Engineer: An arginine on one strand of our target, a DUF424 domain-containing protein from unclassified Candidatus Micrarchaeota, faces the light chain of an antibody Fv.

Target: MRLPCFKYPLFLLLVVFAKVHERPRPDGSVARVVAICDAGLLGRVLREGDVVVDLSAYRSFYEGERVTAAEVKALLDEESNVNAVGEKAVAALGKFADASCVRRVQGVPMVQVYRV

Starting Fv: VH: QVQLVQSGAEVKKPGASVKVSCKASGYTFTSFAISWVRQAPGQGIEWMGWIDPSSGKTNYAQKVQGRVTMTTDRSTSTAYMDLRSLRSDDTAVYYCARDPGFFPYGGPPGPSMDVWGQGTTVTVSS VL: DVVMTQSPLSLPVTLGQPASISCRSSQSLLFADVFNNLNWFQQRPGQSPRRLIYKASNRASGVPDRFSGSGSGTDFTLKISRVEAEDVGFYYCMQDDFRPLTFGGGTKVEIK

Here is the predicted structure of the unmutated complex.
Amino acid sequence: MRLPCFKYPLFLLLVVFAKVHERPRPDGSVARVVAICDAGLLGRVLREGDVVVDLSAYRSFYEGERVTAAEVKALLDEESNVNAVGEKAVAALGKFADASCVRRVQGVPMVQVYRV
Amino acid sequence: QVQLVQSGAEVKKPGASVKVSCKASGYTFTSFAISWVRQAPGQGIEWMGWIDPSSGKTNYAQKVQGRVTMTTDRSTSTAYMDLRSLRSDDTAVYYCARDPGFFPYGGPPGPSMDVWGQGTTVTVSS
Amino acid sequence: DVVMTQSPLSLPVTLGQPASISCRSSQSLLFADVFNNLNWFQQRPGQSPRRLIYKASNRASGVPDRFSGSGSGTDFTLKISRVEAEDVGFYYCMQDDFRPLTFGGGTKVEIK
Repeated sequence: MRLPCFKYPLFLLLVVFAKVHERPRPDGSVARVVAICDAGLLGRVLREGDVVVDLSAYRSFYEGERVTAAEVKALLDEESNVNAVGEKAVAALGKFADASCVRRVQGVPMVQVYRV
Repeated sequence: QVQLVQSGAEVKKPGASVKVSCKASGYTFTSFAISWVRQAPGQGIEWMGWIDPSSGKTNYAQKVQGRVTMTTDRSTSTAYMDLRSLRSDDTAVYYCARDPGFFPYGGPPGPSMDVWGQGTTVTVSS
Repeated sequence: DVVMTQSPLSLPVTLGQPASISCRSSQSLLFADVFNNLNWFQQRPGQSPRRLIYKASNRASGVPDRFSGSGSGTDFTLKISRVEAEDVGFYYCMQDDFRPLTFGGGTKVEIK
């Protein structure tokens, strides 16, 4: 699957990064993980209790293409695993994310949809 | 401090079932999944599956699929593993372990099994 | 299933000397081109396992700095820079990249 061919001007659209990670499964099929993060969160370390969300150490996992919410939805299919951090990243998931699976760390929402 | 405390040892006959409990304390129970593993005498460690207390979602290893049920009780912060139709080769020490089944660190699939229970010996003999 | 192969199976060591344990996976554990989903556990006699290393090279909280992990893809190593008496026991690698989660067969470390 390819990202949309056109780009929006940055100042009009966006503060969301999306990065697609693909890897072979043991059965020969391909697993996809779509990593999505609000651009303003990259480089931060979020802590709450024993939970640590280190967006500095994991910058390269999230820092892909700058995209709109519509482009995020175009990247997702029913077989995709999703790792989304931030208000805009989670909002871009729409119905793809179950609201009961949204976690907050220092007020920042995050969702992980992990399919096998 | 984070702690998982398991129920006591069990002796069972073939064909019976066993239900092992794992009480969590020192952290938000619904923020982490619970994995169950077992270790037969003189053997390595075998993963049995996990449960996410927040959603009730489970995933079981194929070898025990159909014989195992994992549940939680949020009000007591306790996870349960029920293994049915016991055989002599189910004799093992059973462990629960805390598992960030969600990725609470905001990164890739998180490191599994950071805190372990003390183990529950289940002996299946005729 | 991903097969995890450890060597050696038995490792007699001298106090104060280094020790090294190898773990090989039947498939690459490199996730997202960045993270190796490989863990090391220690099981002292009569105790439950304790995580030493996660993501191939990160020490878990409270683990002494004499323990280190390295490797990528399919080949991984746990090193103990100076073995102490309390390091006796079994060591297991485990992959948490694929389901089912699978462990190596274990390495018994003992003082000779």

Analyst: That is Arg23. Binder residues carry H: or L:, target residues have no prefix, and numbering is sequential along each chain. All structures and mutation effects here are computed, not measured.

Engineer: Round one combines H:Phe32Val, H:Tyr105Ala, L:Ala32Tyr and L:Phe35Ser. H:Phe32 has no steady partner, H:Tyr105 grazes Asp50 and Val52, and both light residues meet Phe61. True or false: predicted binding suffers.

Analyst: False; it is retained, and the parent, our best design so far, stays. In a shifted pose, L:Tyr32 meets His21 and Phe61, and L:Ser35 hydrogen-bonds to Tyr58, perhaps offsetting lost packing.

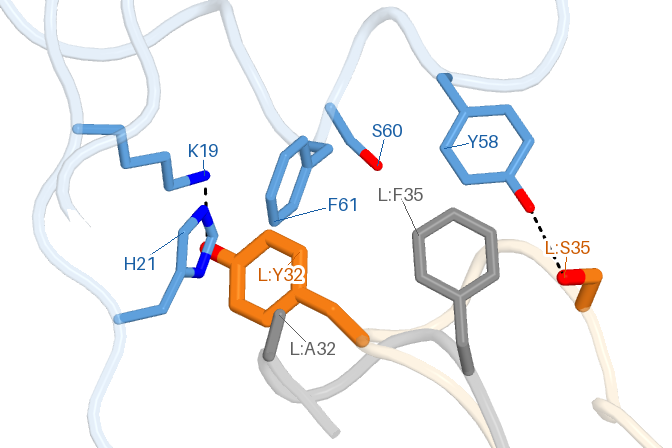
L:Ala32Tyr and L:Phe35Ser near His21, Tyr58 and Phe61, with old side chains gray, new ones orange and target residues blue. Dashes in these pictures mark polar contacts in a single prediction; a bond that most other predictions lack is treated as absent in the text.

Engineer: H:Gly107 skims Tyr58, Phe61, Tyr62 and Asn83. Is H:Gly107Leu tighter, looser or the same?

Analyst: The same, by prediction, so it is dropped. Leucine rests against Phe61 and Tyr114, but L:Phe98 leaves Arg25, possibly an even trade.

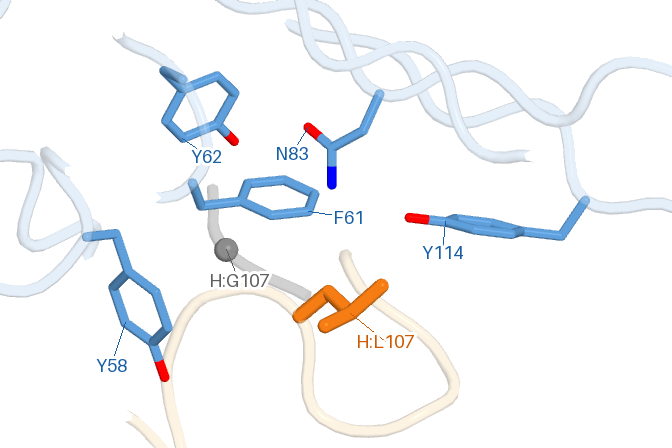
H:Gly107Leu among Tyr58, Phe61 and Tyr114.

Engineer: Next come H:Tyr27Ile, H:Pro104Gly and H:Tyr105Trp. Both tyrosines brush Asp50, and the proline leans on Val51. Claim: variant and parent bind about equally.

Analyst: True as modelled; the parent stands. The pose moves, H:Ile27 still brushes Asp50, and the other two find no lasting partner. The proline's contact seems dispensable.

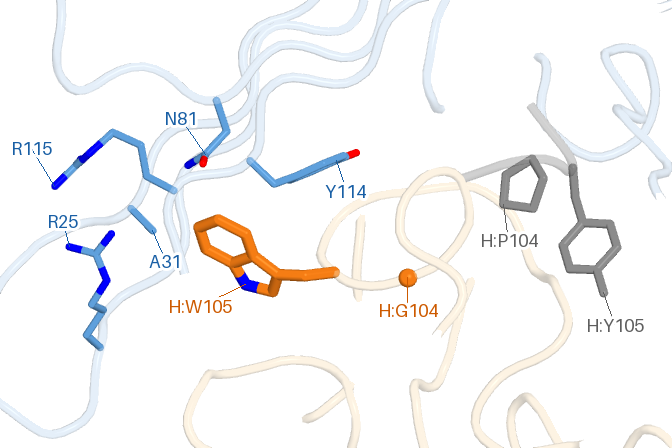
H:Tyr105Trp and H:Pro104Gly with Arg25, Ala31 and Tyr114, the parent overlaid on the new pose.

Engineer: Take H:Tyr27Glu, H:Ser31Leu, H:Gly106Trp and L:Phe31Leu. The tyrosine grazes Asp50, the serine grazes Arg103, the glycine is free, and the phenylalanine covers Arg23, Val33 and Phe61. Does this cost binding?

Analyst: No, predicted binding holds, and nothing is adopted. H:Trp106 reaches Arg23, Ala31 and Val33, and H:Leu31 meets Glu48 and Val51. However, L:Leu31 keeps only Phe61, and H:Glu27 brings negative charge beside Asp50 while bonding to its backbone. These effects may cancel.

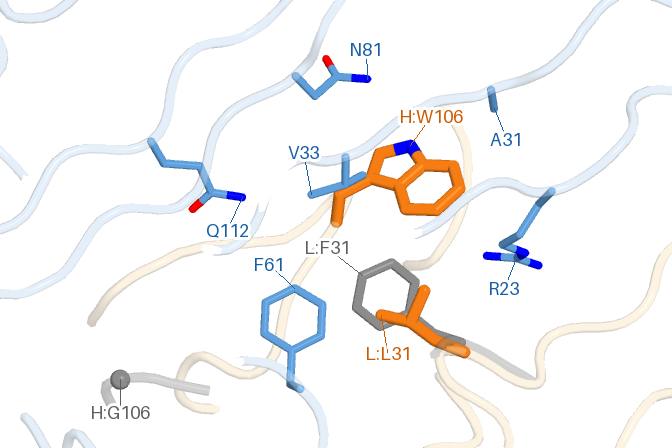
H:Gly106Trp and L:Phe31Leu with Arg23, Val33 and Phe61, the parent overlaid on the new pose.

Engineer: H:Ser54, in CDR-H2, hydrogen-bonds to Arg103. Your verdict on H:Ser54Tyr?

Analyst: Predicted tighter, and it becomes the parent. Tyrosine lies against Ser100 and Arg103 and hydrogen-bonds to the Val102 backbone. It probably helps by adding a broad ring while still offering a hydroxyl.

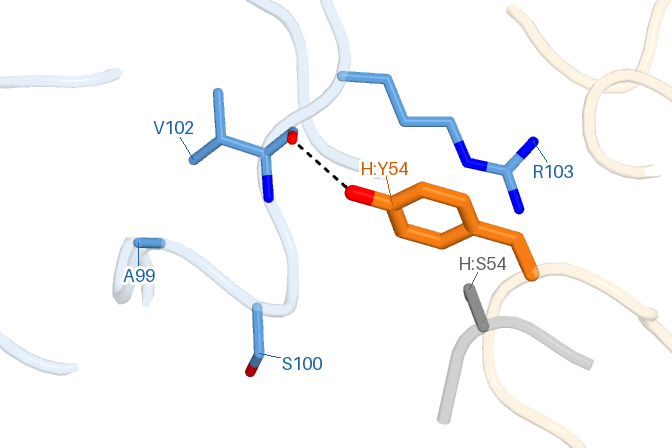
H:Ser54Tyr beside Ser100, Val102 and Arg103.

Engineer: H:Gly107 now just grazes Phe61. Claim: H:Gly107Ser leaves binding about equal.

Analyst: True in the prediction, so glycine stays. Serine only skims Tyr58, and a new contact between H:Lys57 and Cys101 apparently adds little.

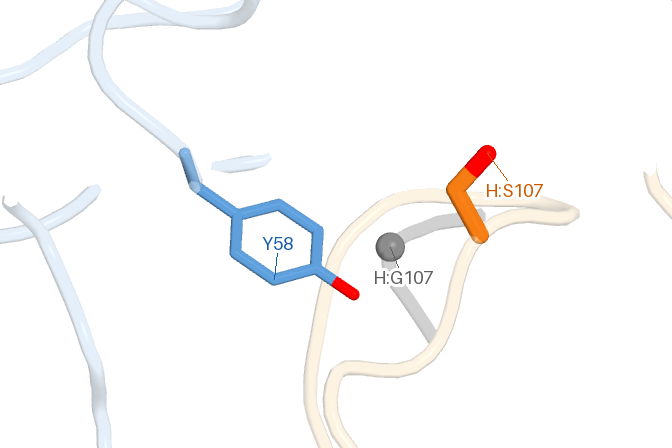
H:Gly107Ser near Tyr58, the parent overlaid on the new pose.

Engineer: H:Thr30, in CDR-H1, lightly touches Arg103. True or false: H:Thr30Ser costs binding.

Analyst: False; computed binding is retained, as is the parent. Serine makes the same glancing contact, suggesting that threonine's methyl contributes little.

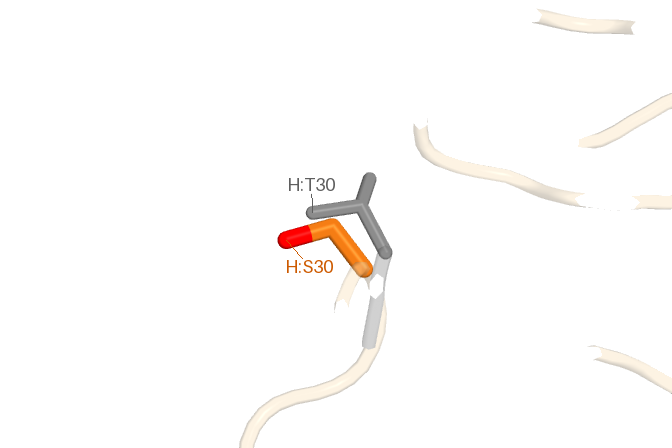
H:Thr30Ser, with no target residue near enough to draw.

Engineer: Consider H:Ser31Asn, H:Tyr105Phe and H:Gly106Trp. The serine brushes Val51 and Arg103, while the CDR-H3 pair lack steady contacts. Tighter, looser or the same?

Analyst: Tighter as modelled, and all three carry forward. H:Asn31 hydrogen-bonds to Asp50 and Arg103 and rests on Val51. H:Trp106 lies against Gln112 and Tyr114, its backbone bonding to Gln112, while H:Phe105 grazes Asn83 and Gln112. Together they seem to outweigh losses that include H:Asp52's salt bridge to Arg103, but none can be credited alone.

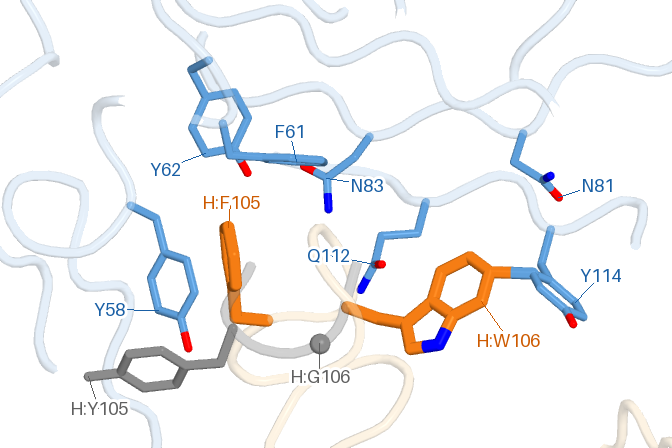
H:Tyr105Phe and H:Gly106Trp near Asn83, Gln112 and Tyr114.

Engineer: L:Asp97, in CDR-L3, forms a salt bridge with Arg23. Claim: L:Asp97Val matches the parent.

Analyst: False; it is predicted to bind worse and is discarded. Valine holds Arg23 only through a backbone hydrogen bond, and L:Phe31 leaves His21. Losing the charge pair is the likely cost.

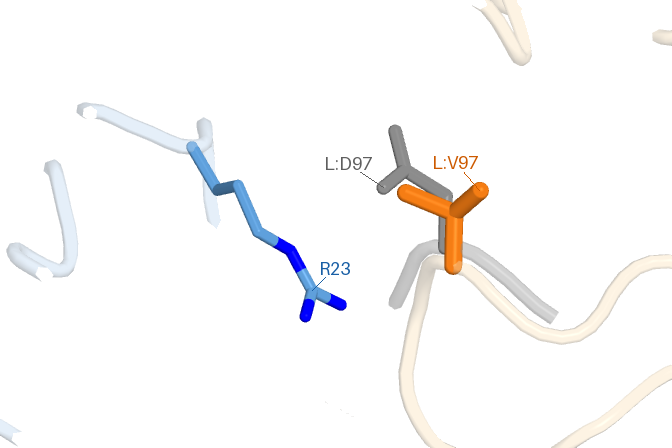
L:Asp97Val beside Arg23.

Engineer: L:Asp97Gln replaces that same partner of Arg23. Would binding be lost?

Analyst: Yes, the predicted loss is large, so aspartate stays. The pose is too uncertain to read contacts from. Polarity probably cannot replace charge here, though why glutamine fares worse than valine is unexplained.

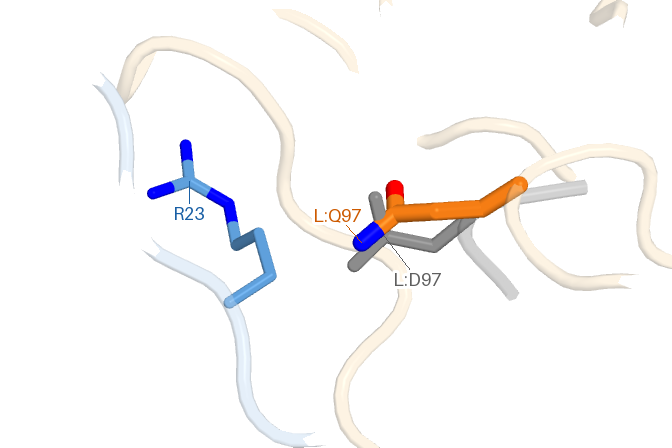
L:Asp97Gln with Arg23.

Engineer: H:Ala33 has no stable contact, and H:Pro108 sits against Tyr58 and Phe61. Your verdict on H:Ala33Gly with H:Pro108Asn?

Analyst: Tighter, by prediction, and both join the parent. Glycine has no partner and asparagine merely brushes Val52, so their contacts don't explain it. The effect may be indirect: H:Tyr54 regains its bond to Val102 and L:Phe98 meets Ala31, although H:Trp106 loses its bond to Gln112.

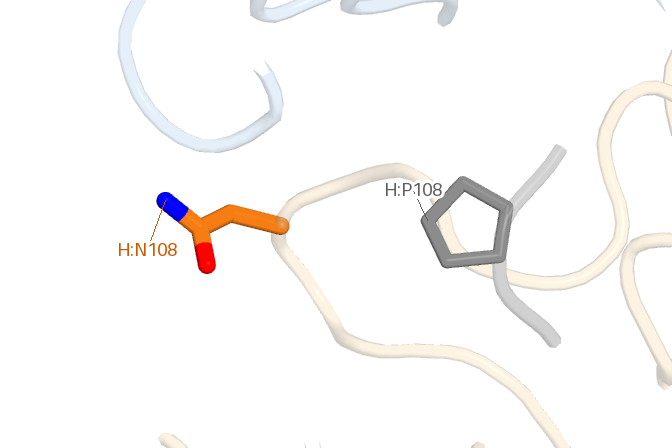
H:Pro108Asn, the parent overlaid on the new pose, with no target residue near enough to draw.

Engineer: Now H:Tyr27Asn, H:Asn31Ser, H:Tyr54Met and L:Phe31Trp. H:Tyr27 grazes Asp50, H:Asn31 bonds to Asp50 and Arg103, H:Tyr54 spans Cys101 to Arg103, and L:Phe31 meets Arg23 and Phe61. Claim: binding is about equal.

Analyst: False; modelled binding is worse, and the parent remains. In an altered pose, L:Trp31 adds His21, Val33 and a bond to the Glu22 backbone, but all three heavy replacements lack steady contacts. Releasing Asp50 and Arg103 plausibly outweighs that gain.

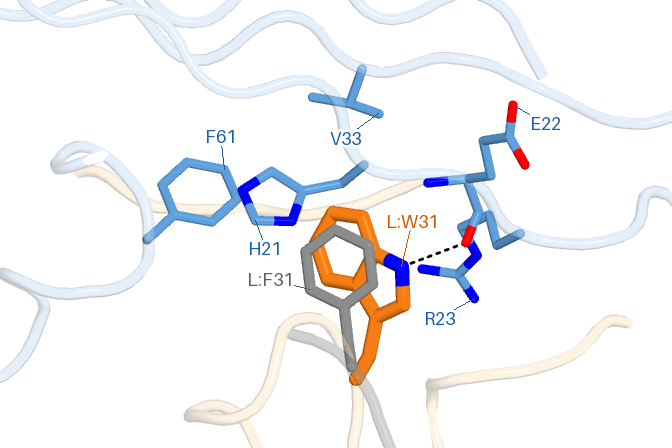
L:Phe31Trp among His21, Glu22, Arg23, Val33 and Phe61.

Engineer: This round brings H:Pro104Phe, H:Gly107Ser, H:Ser112Gly and L:Val34Ile. The proline and serine are currently unengaged, the glycine skims Val52 and Tyr58, and the valine skims Ser60. True or false: binding drops.

Analyst: False; predicted binding improves, and all four are kept. H:Phe104 presses on Val51 and Arg103, H:Ser107 hydrogen-bonds to the Val52 backbone, L:Ile34 reaches Tyr58 and Phe61, and H:Gly112 remains free. The larger hydrophobic side chains may fill gaps, but the credit is shared. H:Gly107Ser alone makes little difference in an earlier parent.

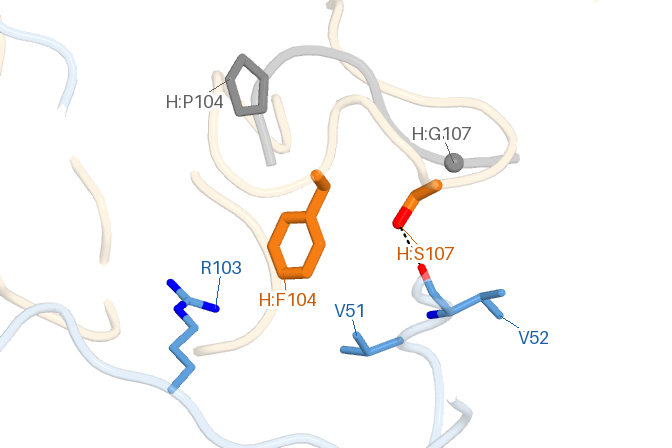
H:Pro104Phe and H:Gly107Ser with Val51, Val52 and Arg103, the parent overlaid on the new pose.

Engineer: Take H:Thr28Ser, H:Trp106Met, L:Ala32Leu and L:Phe98Arg. The threonine's backbone bonds to Asp50, and the tryptophan now lies against Val53, Tyr58 and Tyr62. The alanine meets His21 and Phe61, and the phenylalanine covers Arg23, Arg25 and Pro26. Your verdict?

Analyst: Far looser, as computed, so none is kept. H:Ser28 and L:Leu32 preserve their contacts, but H:Met106 loses both packing and a hydrogen bond with Tyr62. L:Arg98 gives up its packing and puts positive charge beside Arg23. Either or both could be responsible.

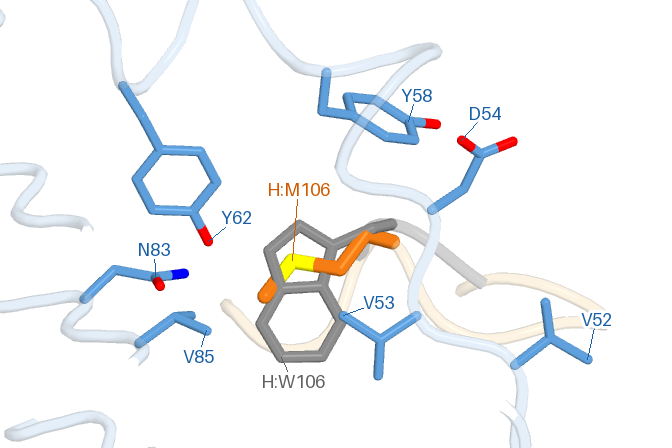
H:Trp106Met among Val53, Tyr58 and Tyr62.

Engineer: Consider H:Phe32Ser, H:Tyr54Ser, H:Trp106Gly and L:Ile34Val. In order, the old residues touch Asp50; Val102 and Arg103; Val53, Tyr58 and Tyr62; and Tyr58 and Phe61. Claim: variant and parent bind alike.

Analyst: False; predicted binding is far worse, and the parent holds. The pose shifts, both serines disengage, H:Gly106 only brushes Val52 and Val53, and L:Val34 keeps just Tyr58. H:Asn31 also releases Asp50 and Val51. Removing so much aromatic surface probably unseats the heavy chain.

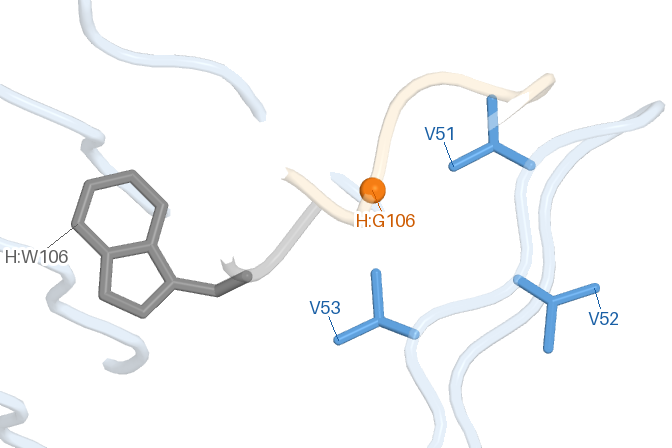
H:Trp106Gly with Val51, Val52 and Val53, the parent overlaid on the new pose.

Engineer: Which design is best overall?

Analyst: The parent from round thirteen. It is predicted to bind far better than the start, with moderate confidence in its interface.

Its sequence: VH: QVQLVQSGAEVKKPGASVKVSCKASGYTFTNFGISWVRQAPGQGIEWMGWIDPYSGKTNYAQKVQGRVTMTTDRSTSTAYMDLRSLRSDDTAVYYCARDPGFFFFWSNPGPGMDVWGQGTTVTVSS VL: DVVMTQSPLSLPVTLGQPASISCRSSQSLLFADIFNNLNWFQQRPGQSPRRLIYKASNRASGVPDRFSGSGSGTDFTLKISRVEAEDVGFYYCMQDDFRPLTFGGGTKVEIK

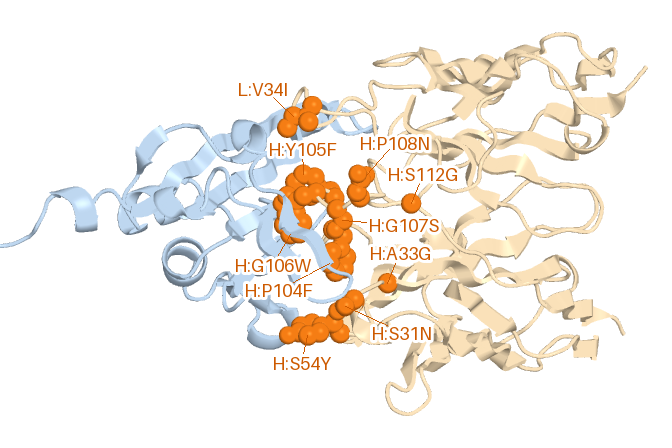
The final complex, with the target pale blue, the binder pale orange and side chains that differ from the start as orange spheres.

Engineer: What does this target want from a binder?

Analyst: The predictions favor aromatics around Arg103, from H:Tyr54 and H:Phe104, and hydrophobic cover over Tyr58, Phe61 and Tyr62, from H:Phe105, H:Trp106 and L:Ile34. Small polar side chains supply hydrogen bonds, H:Asn31 to Asp50 and H:Ser107 to the Val52 backbone. Arg23 is best matched by acidic L:Asp97, flanked by the rings of L:Phe31 and L:Phe98. Only H:Tyr54 and L:Asp97 have their benefit isolated by single mutations. The predictions argue against neutralizing L:Asp97, placing positive charge beside Arg23, or stripping out the heavy chain's contacting aromatics together.